Researcher: The target is a (2Fe-2S) ferredoxin domain-containing protein from Iamia, or possibly one domain of it.

Its sequence is: MTDPDAPRPVRLPWRDAVVLVCRECDGRGGLSPKKVRKALKGRVGATLPRRSVRVLAASCLDACPKQGVTVATAGASERAVVVRTRAQCDGVVDALAADLPTAS

The starting design, a 78-residue minibinder, is: QSYSFNMSKKEYEEFAGIFFFLAFRLLREKGKSDSLSDSDREELRRRYKSYMKSNYKDYSDKEIDRFFELFYRAFFLQ

Modelled complex:
Amino acid sequence: MTDPDAPRPVRLPWRDAVVLVCRECDGRGGLSPKKVRKALKGRVGATLPRRSVRVLAASCLDACPKQGVTVATAGASERAVVVRTRAQCDGVVDALAADLPTAS
Amino acid sequence: QSYSFNMSKKEYEEFAGIFFFLAFRLLREKGKSDSLSDSDREELRRRYKSYMKSNYKDYSDKEIDRFFELFYRAFFLQ
Repeated sequence: MTDPDAPRPVRLPWRDAVVLVCRECDGRGGLSPKKVRKALKGRVGATLPRRSVRVLAASCLDACPKQGVTVATAGASERAVVVRTRAQCDGVVDALAADLPTAS
Repeated sequence: QSYSFNMSKKEYEEFAGIFFFLAFRLLREKGKSDSLSDSDREELRRRYKSYMKSNYKDYSDKEIDRFFELFYRAFFLQ
């Protein structure tokens, strides 16, 4: 039965991985969650294939740490780490890149 | 009206992100690469709805089921 309330089409998902950043962490001693997302997005865009990885905000990933921001990745592997700096954000993306199927 | 989806672009991305995270997790748990059985699909729905109800109190059970159907099609059925 065709339903006029049928859900609208969505864009194709990223097939390799998703990176979730806890938006509820305070980010004490480092970058805020918003700045963490920006840093992660920047590194993904600079170093990974288009549509391979998406960086998104999420609620309540785990207990928020006293310092830093929780970042969780899922794809070929699943990881969770706490980041405070741009360099640590770059490290998350670089570790994820090693798991992607895009190597020549 | 029930056929109108009042979900912002930011909400859409966040709700999809949780779905994809849980989908990747369940696929790994089941040793699968790109498809789920009907029972696995219902388990994914249960996990997604549990997360959504705990974290987004303004959305009804019916609305969350609609989000699930949208993202399931996007992830698995393209």

Where does it sit?

Modeller: Its first helix lies across target strands carrying V18, L20 and A74. Around them are a target loop running through V10 and W14, and the charged R23, R54 and E78. The structures, and every gain, loss or lack of change, are computed rather than measured.

Researcher: What does the first step, F24N in helix 1, do?

Modeller: The modelled interaction gets weaker. The binder's F24 covers the target's R15 through V18, plus A74 and G75, whereas asparagine reaches only target A74 and the pose shifts. The lost packing probably accounts for it, and the starting design stays.

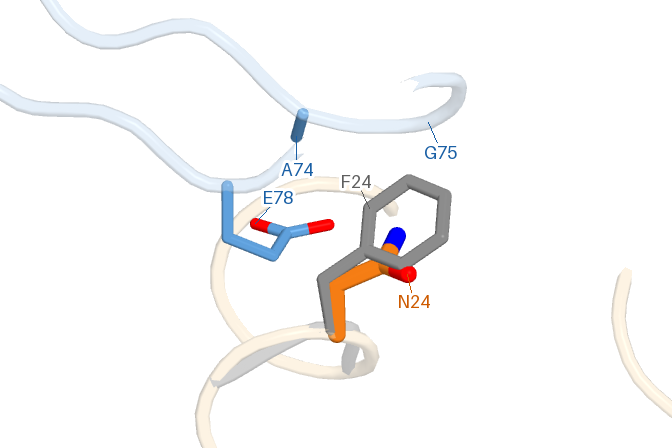
F24N near target A74, G75 and E78, with the old binder laid onto the new pose, the old side chain gray, the new one orange and the target's residues blue. Dashes in these pictures mark polar contacts in a single prediction; the discussion ignores those that don't recur across predictions.

Researcher: And R28Y together with the binder's A74Y?

Modeller: The modelled interaction becomes much weaker, so neither is kept. Beforehand, R28 in helix 1 rests against target S77, and A74 in helix 3 grazes target V10 and P13. The variant cannot be placed reliably, leaving no new contacts to explain the loss.

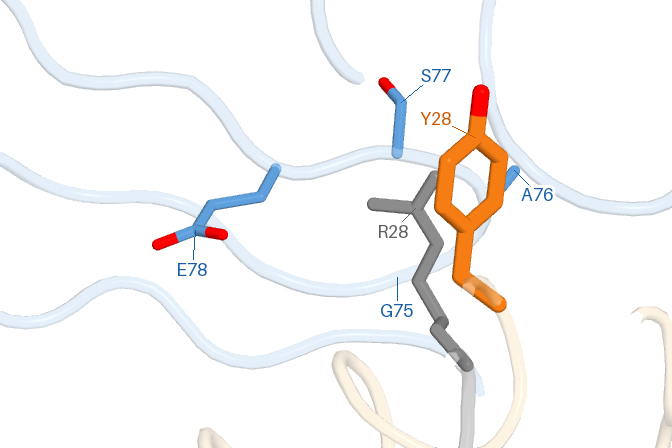
R28Y beside target G75, A76, S77 and E78.

Researcher: What about Y12F with F20Q, both in helix 1?

Modeller: Together they strengthen the modelled interaction and become the running best. The pose shifts, and position 12 moves from target V10 to P13. F20 lay against target P13 and W14, while Q20 meets W14, R15 and V18 and hydrogen bonds to R15's backbone. An amide may suit that exposed backbone, though the credit cannot be divided between the substitutions.

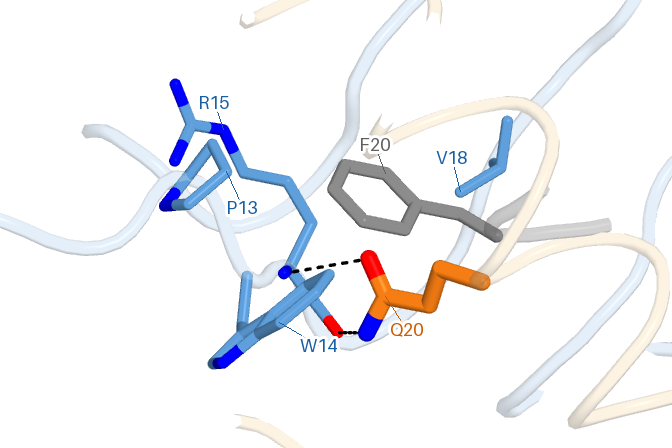
F20Q among target P13, W14, R15 and V18.

Researcher: From there, how do the binder's L26V and A74I fare?

Modeller: The modelled interaction gets stronger, and both carry forward. Position 26 in helix 1 has no lasting target contact either way. Position 74 keeps its packing and backbone hydrogen bond with target W14 but leaves L12, while the binder's N55 gains a hydrogen bond to target S59's backbone. These contacts do not clearly explain the gain.

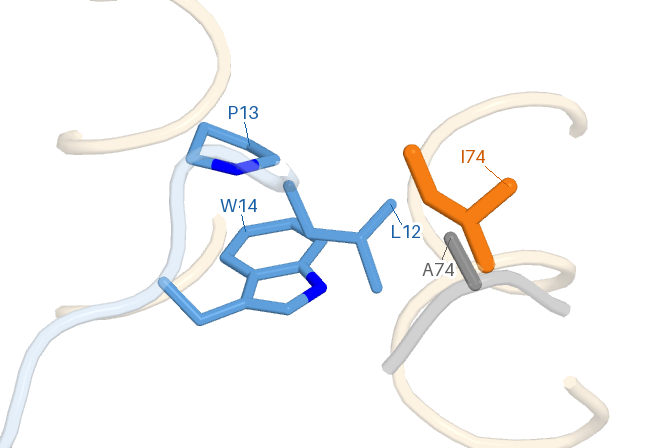
The binder's A74I beside target L12, P13 and W14.

Researcher: What happens with F12E and G17A in helix 1?

Modeller: They weaken the modelled interaction sharply and are dropped. F12 leaned on target P13, but glutamate only brushes L12. G17 skimmed target V18, R54 and L56, and alanine now presses on R54. The binder's I74 also loses its hydrogen bond to target W14. Charge beside a nonpolar loop, crowding at 17, or both could be responsible.

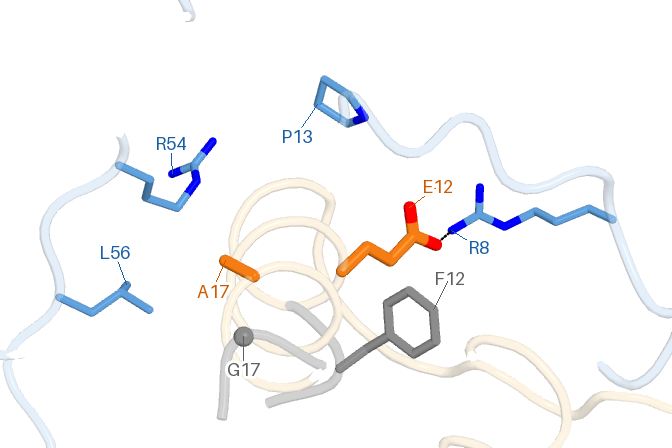
G17A and F12E with target R8, P13, R54 and L56.

Researcher: And F24A alone?

Modeller: This gives a stronger modelled interaction and a new running best. The ring lay on target D16, A74 and G75, while alanine meets E78 in a shifted pose. The binder's E13 gains packing against target P13 and W14, and its F12 trades target P13 for L12. Since asparagine fared worse earlier, shrinking alone seems insufficient; a small nonpolar group may let the helix settle differently.

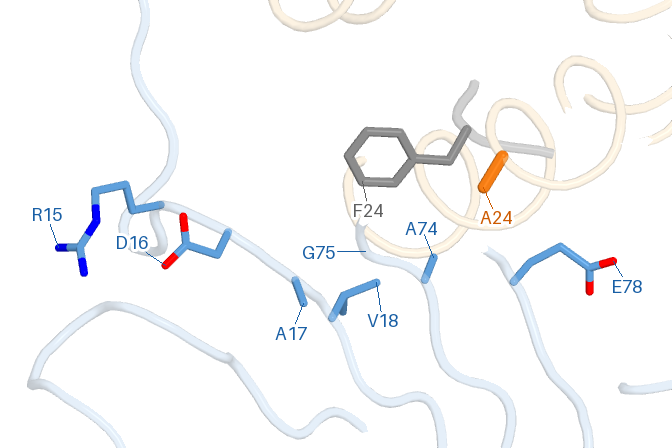
F24A with target D16, A74, G75, E78 and nearby residues.

Researcher: How about Q20F with Y51W, which is in helix 2?

Modeller: The modelled interaction weakens, so the running best stands. By now Q20 hydrogen bonds to target W14 and the backbones of target D16 and A74. Phenylalanine's ring cannot make those bonds and lies against target L12 and W14. At 51, tryptophan moves a hydrogen bond from target S59's backbone to C60's and adds contact with L61. Losing the glutamine's bonds is a plausible cause, but it is not isolated.

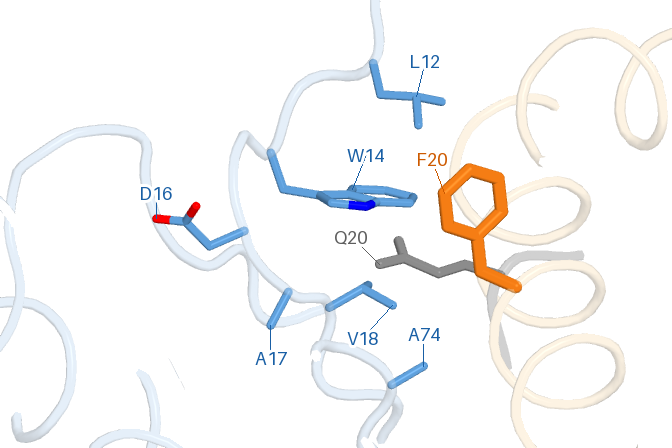
Q20F with target L12, W14, D16, V18 and A74.

Researcher: What does S2N do, in the loop at the binder's start?

Modeller: It leaves the modelled interaction about the same and is not kept. Neither serine nor asparagine touches the target consistently, which fits that result.

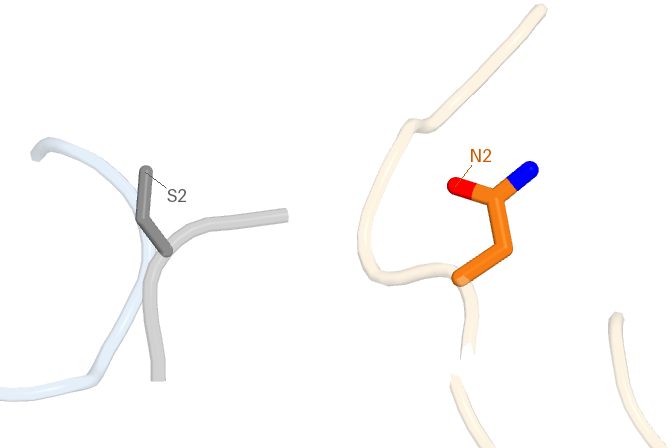
S2N with the old binder laid onto the new pose and no target residue near enough to draw.

Researcher: And E14K, in helix 1?

Modeller: A far weaker modelled interaction results, and glutamate stays. E14 forms a salt bridge with target R23, whereas the lysine variant has no dependable pose. The likely reason is that attraction to the arginine becomes repulsion.

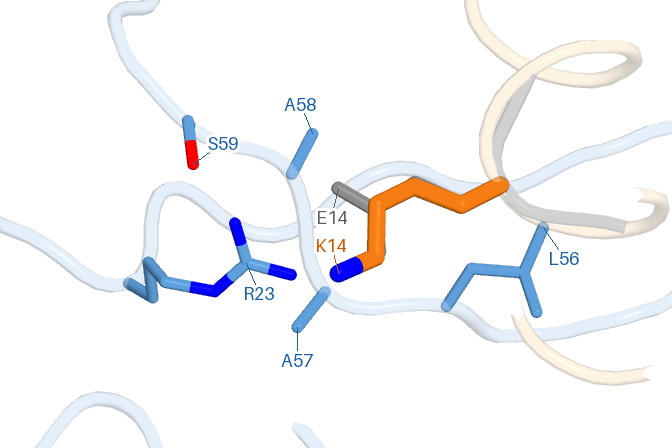
E14K laid onto the earlier design's pose, near target R23 and L56 through S59.

Researcher: What comes of F21I in helix 1 with F75H in helix 3?

Modeller: The modelled interaction is essentially unchanged, and neither is adopted. F21 sits on target L20, A72, A74 and E78. Isoleucine leaves E78 but keeps the others and adds V18, L61 and T73. Histidine gives up F75's contact with target L12. Position 21 may accept another hydrophobic shape, although opposing effects could be cancelling.

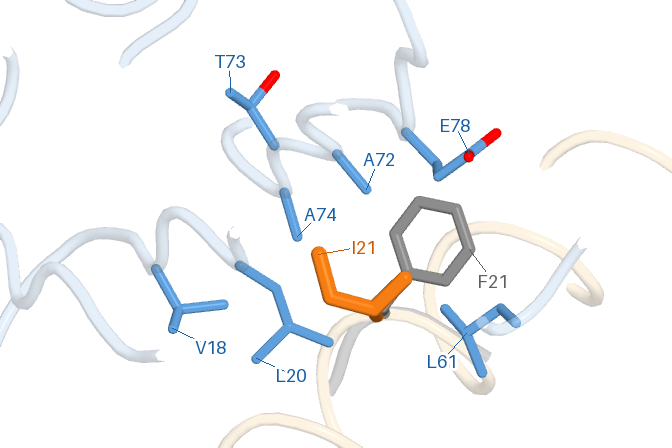
F21I against target V18, L20, L61, A72, T73, A74 and E78.

Researcher: And R25K in helix 1 with Q78L at the binder's tail?

Modeller: That pair weakens the modelled interaction and is set aside. Lysine still touches target E78 but lacks arginine's salt bridge. Leucine rests on target P9, replacing glutamine's hydrogen bond to the backbone of target V10. Either lost polar contact could matter.

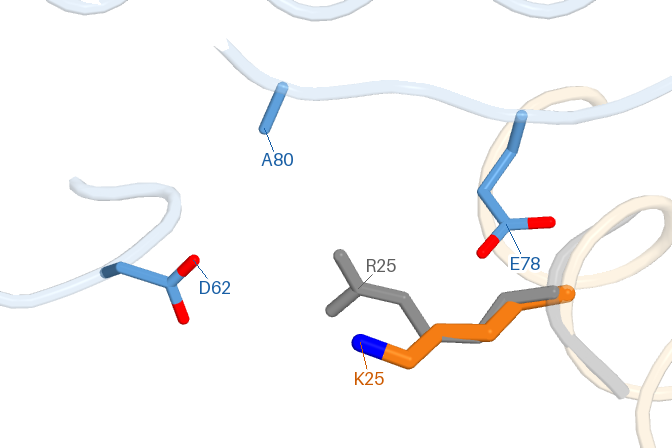
R25K near target D62, E78 and A80.

Researcher: How does F12R with E14Y turn out?

Modeller: The modelled interaction is much weaker, and both are discarded. F12 was nestled against target V10 and L12, and E14 paired with target R23. The variant's placement is uncertain, but removing the acid at 14 may hurt here, as it seems to with lysine.

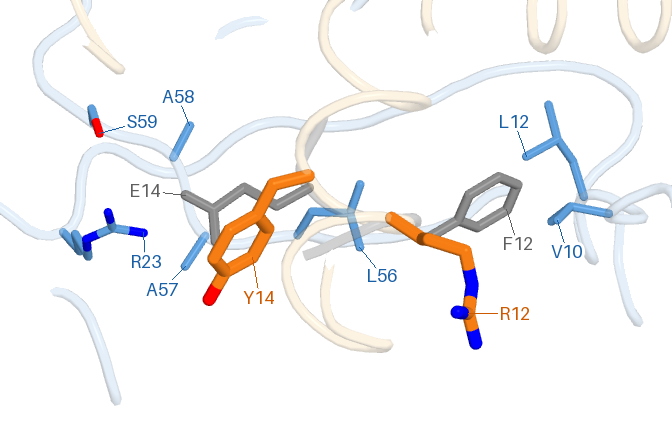
E14Y and F12R with target V10, L12, R23 and L56 through S59.

Researcher: What about Y51N and I74H?

Modeller: They make the modelled interaction weaker, so the running best holds. Y51 touches target S59 and hydrogen bonds to its backbone, while the shorter asparagine only grazes C60 and L61. I74 lies against target V10 and L12; histidine keeps V10 and bonds to its backbone, but loses L12. Reduced reach or reduced nonpolar packing may outweigh the new bonding.

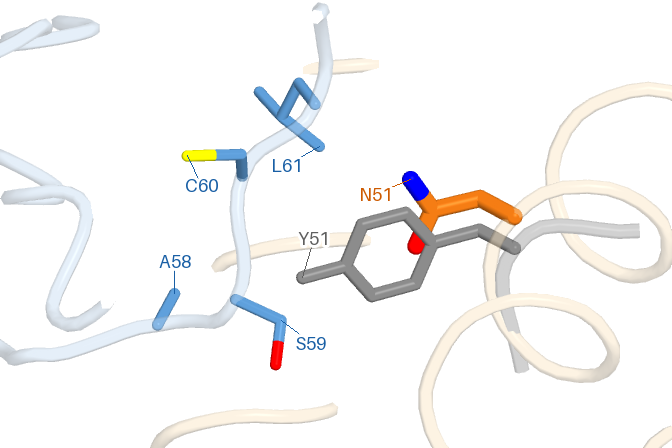
Y51N beside target A58, S59, C60 and L61.

Researcher: And F12V with A16W, in helix 1?

Modeller: The modelled interaction weakens greatly, and neither survives. Valine keeps target V10 but loses L12, which tryptophan now touches in place of alanine's contact with target W14. The pose shifts, and the binder's Q20 loses its hydrogen bonds to target W14 and A74. The bulky ring may displace the helix, though valine could contribute.

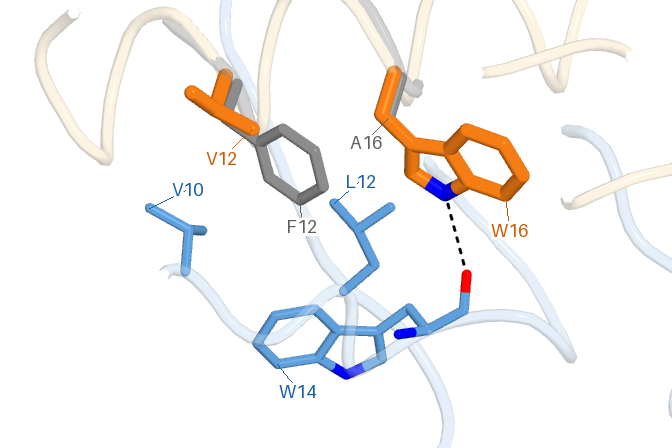
F12V and A16W near target V10, L12 and W14, with the old binder laid onto the new pose.

Researcher: What does E13R do, in the same helix?

Modeller: It makes the modelled interaction far weaker, so E13 remains. Glutamate lies against target P13 and W14 and forms a salt bridge with R54. No trustworthy pose emerges for arginine, whose positive charge would presumably repel target R54.

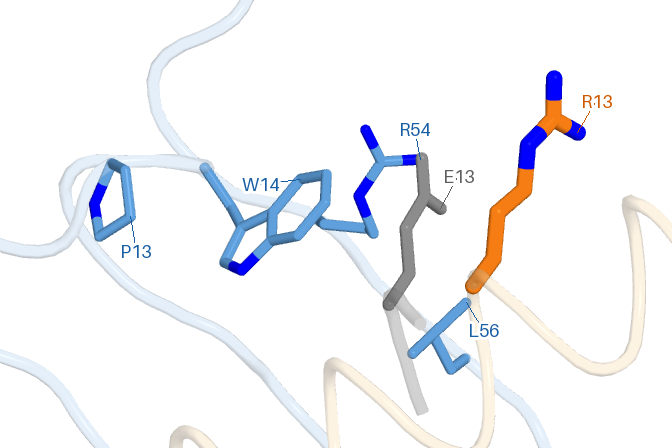
E13R with target P13, W14, R54 and L56.

Researcher: And A24L?

Modeller: The modelled interaction gets much weaker, and alanine is retained. Instead of touching target E78, leucine reaches the target's W14, A17, A74 and G75. The pose shifts, costing the binder E13's packing and Q20's hydrogen bond to target W14. A larger side chain apparently gains local contacts at its neighbours' expense.

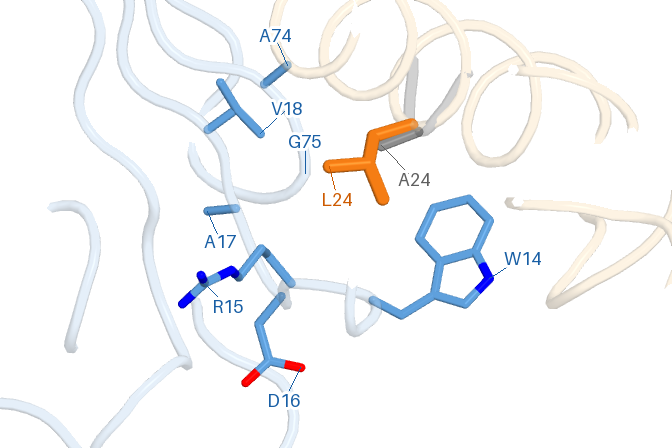
A24L near target W14, A17, A74 and G75, with the old binder laid onto the new pose.

Researcher: How do G17S and R28Q fare?

Modeller: They leave the modelled interaction far weaker and are not carried forward. G17 lightly touches target W14, V18, L20 and L56, and R28 now forms a salt bridge with target E78. The variant has no reliable placement, so crowding at 17 and the lost charge at 28 are both only possibilities.

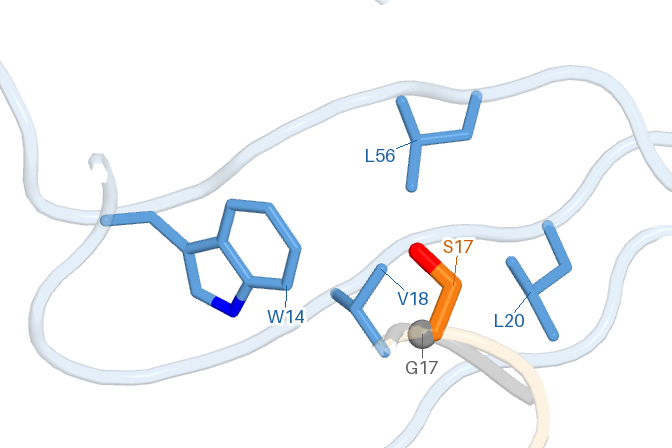
G17S laid onto the earlier design's pose, near target W14, V18, L20 and L56.

Researcher: What about A24G?

Modeller: The modelled interaction weakens, and alanine stays. Glycine scarcely reaches target E78, where alanine's methyl rested, and the binder's Q20 loses its hydrogen bond to target A74's backbone. That methyl may provide both packing and helix stability.

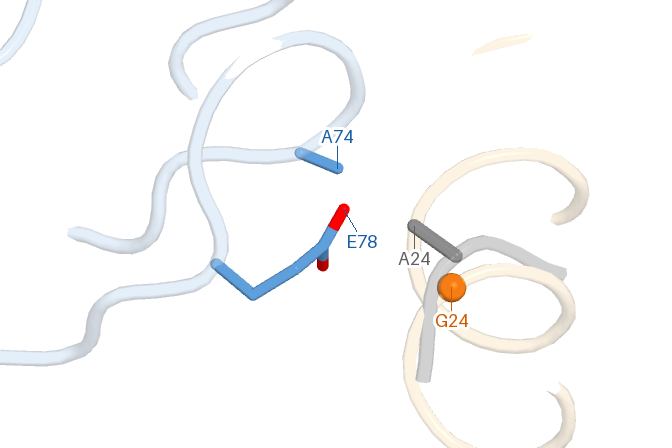
A24G beside target A74 and E78.

Researcher: Which design is best overall?

Modeller: The one carrying Y12F, F20Q, F24A, L26V and A74I. Its modelled interaction is far stronger than the starting design's, and its interface is predicted with confidence.

Its sequence is: QSYSFNMSKKEFEEFAGIFQFLAARVLREKGKSDSLSDSDREELRRRYKSYMKSNYKDYSDKEIDRFFELFYRIFFLQ

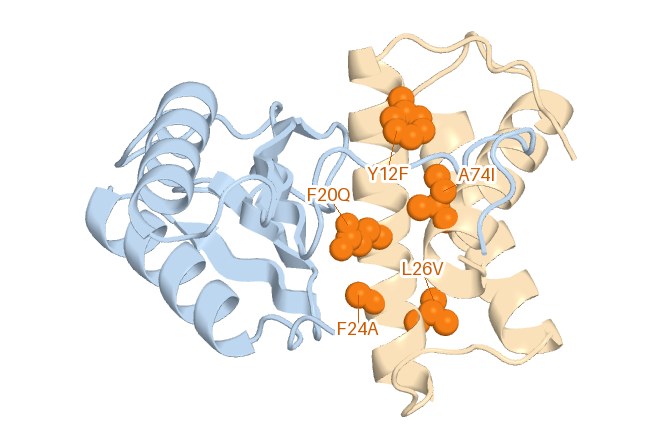
The final complex, with the target pale blue, the binder pale orange and side chains that differ from the start as orange spheres.

Researcher: So what does this target want from a binder?

Modeller: The predictions favor acids at binder positions 13 and 14, facing target R54 and R23, and alanine at 24 over phenylalanine, leucine or glycine. Single substitutions support those choices.

Less certainly, because the evidence comes from pairs, they favor phenylalanine at 12, small residues at 16 and 17, and a hydrogen-bonding glutamine at 20. A hydrophobic residue at 21 covers the target's strands, and arginines at 25 and 28 pair with target E78. Beyond helix 1, the favored design has tyrosine at 51 reaching target S59, with isoleucine at 74 and glutamine at 78 against the target's V10 loop.

The predictions argue most clearly against reversing either acidic charge or putting leucine at 24, and they suggest avoiding charge at 12 and added bulk at 16 or 17.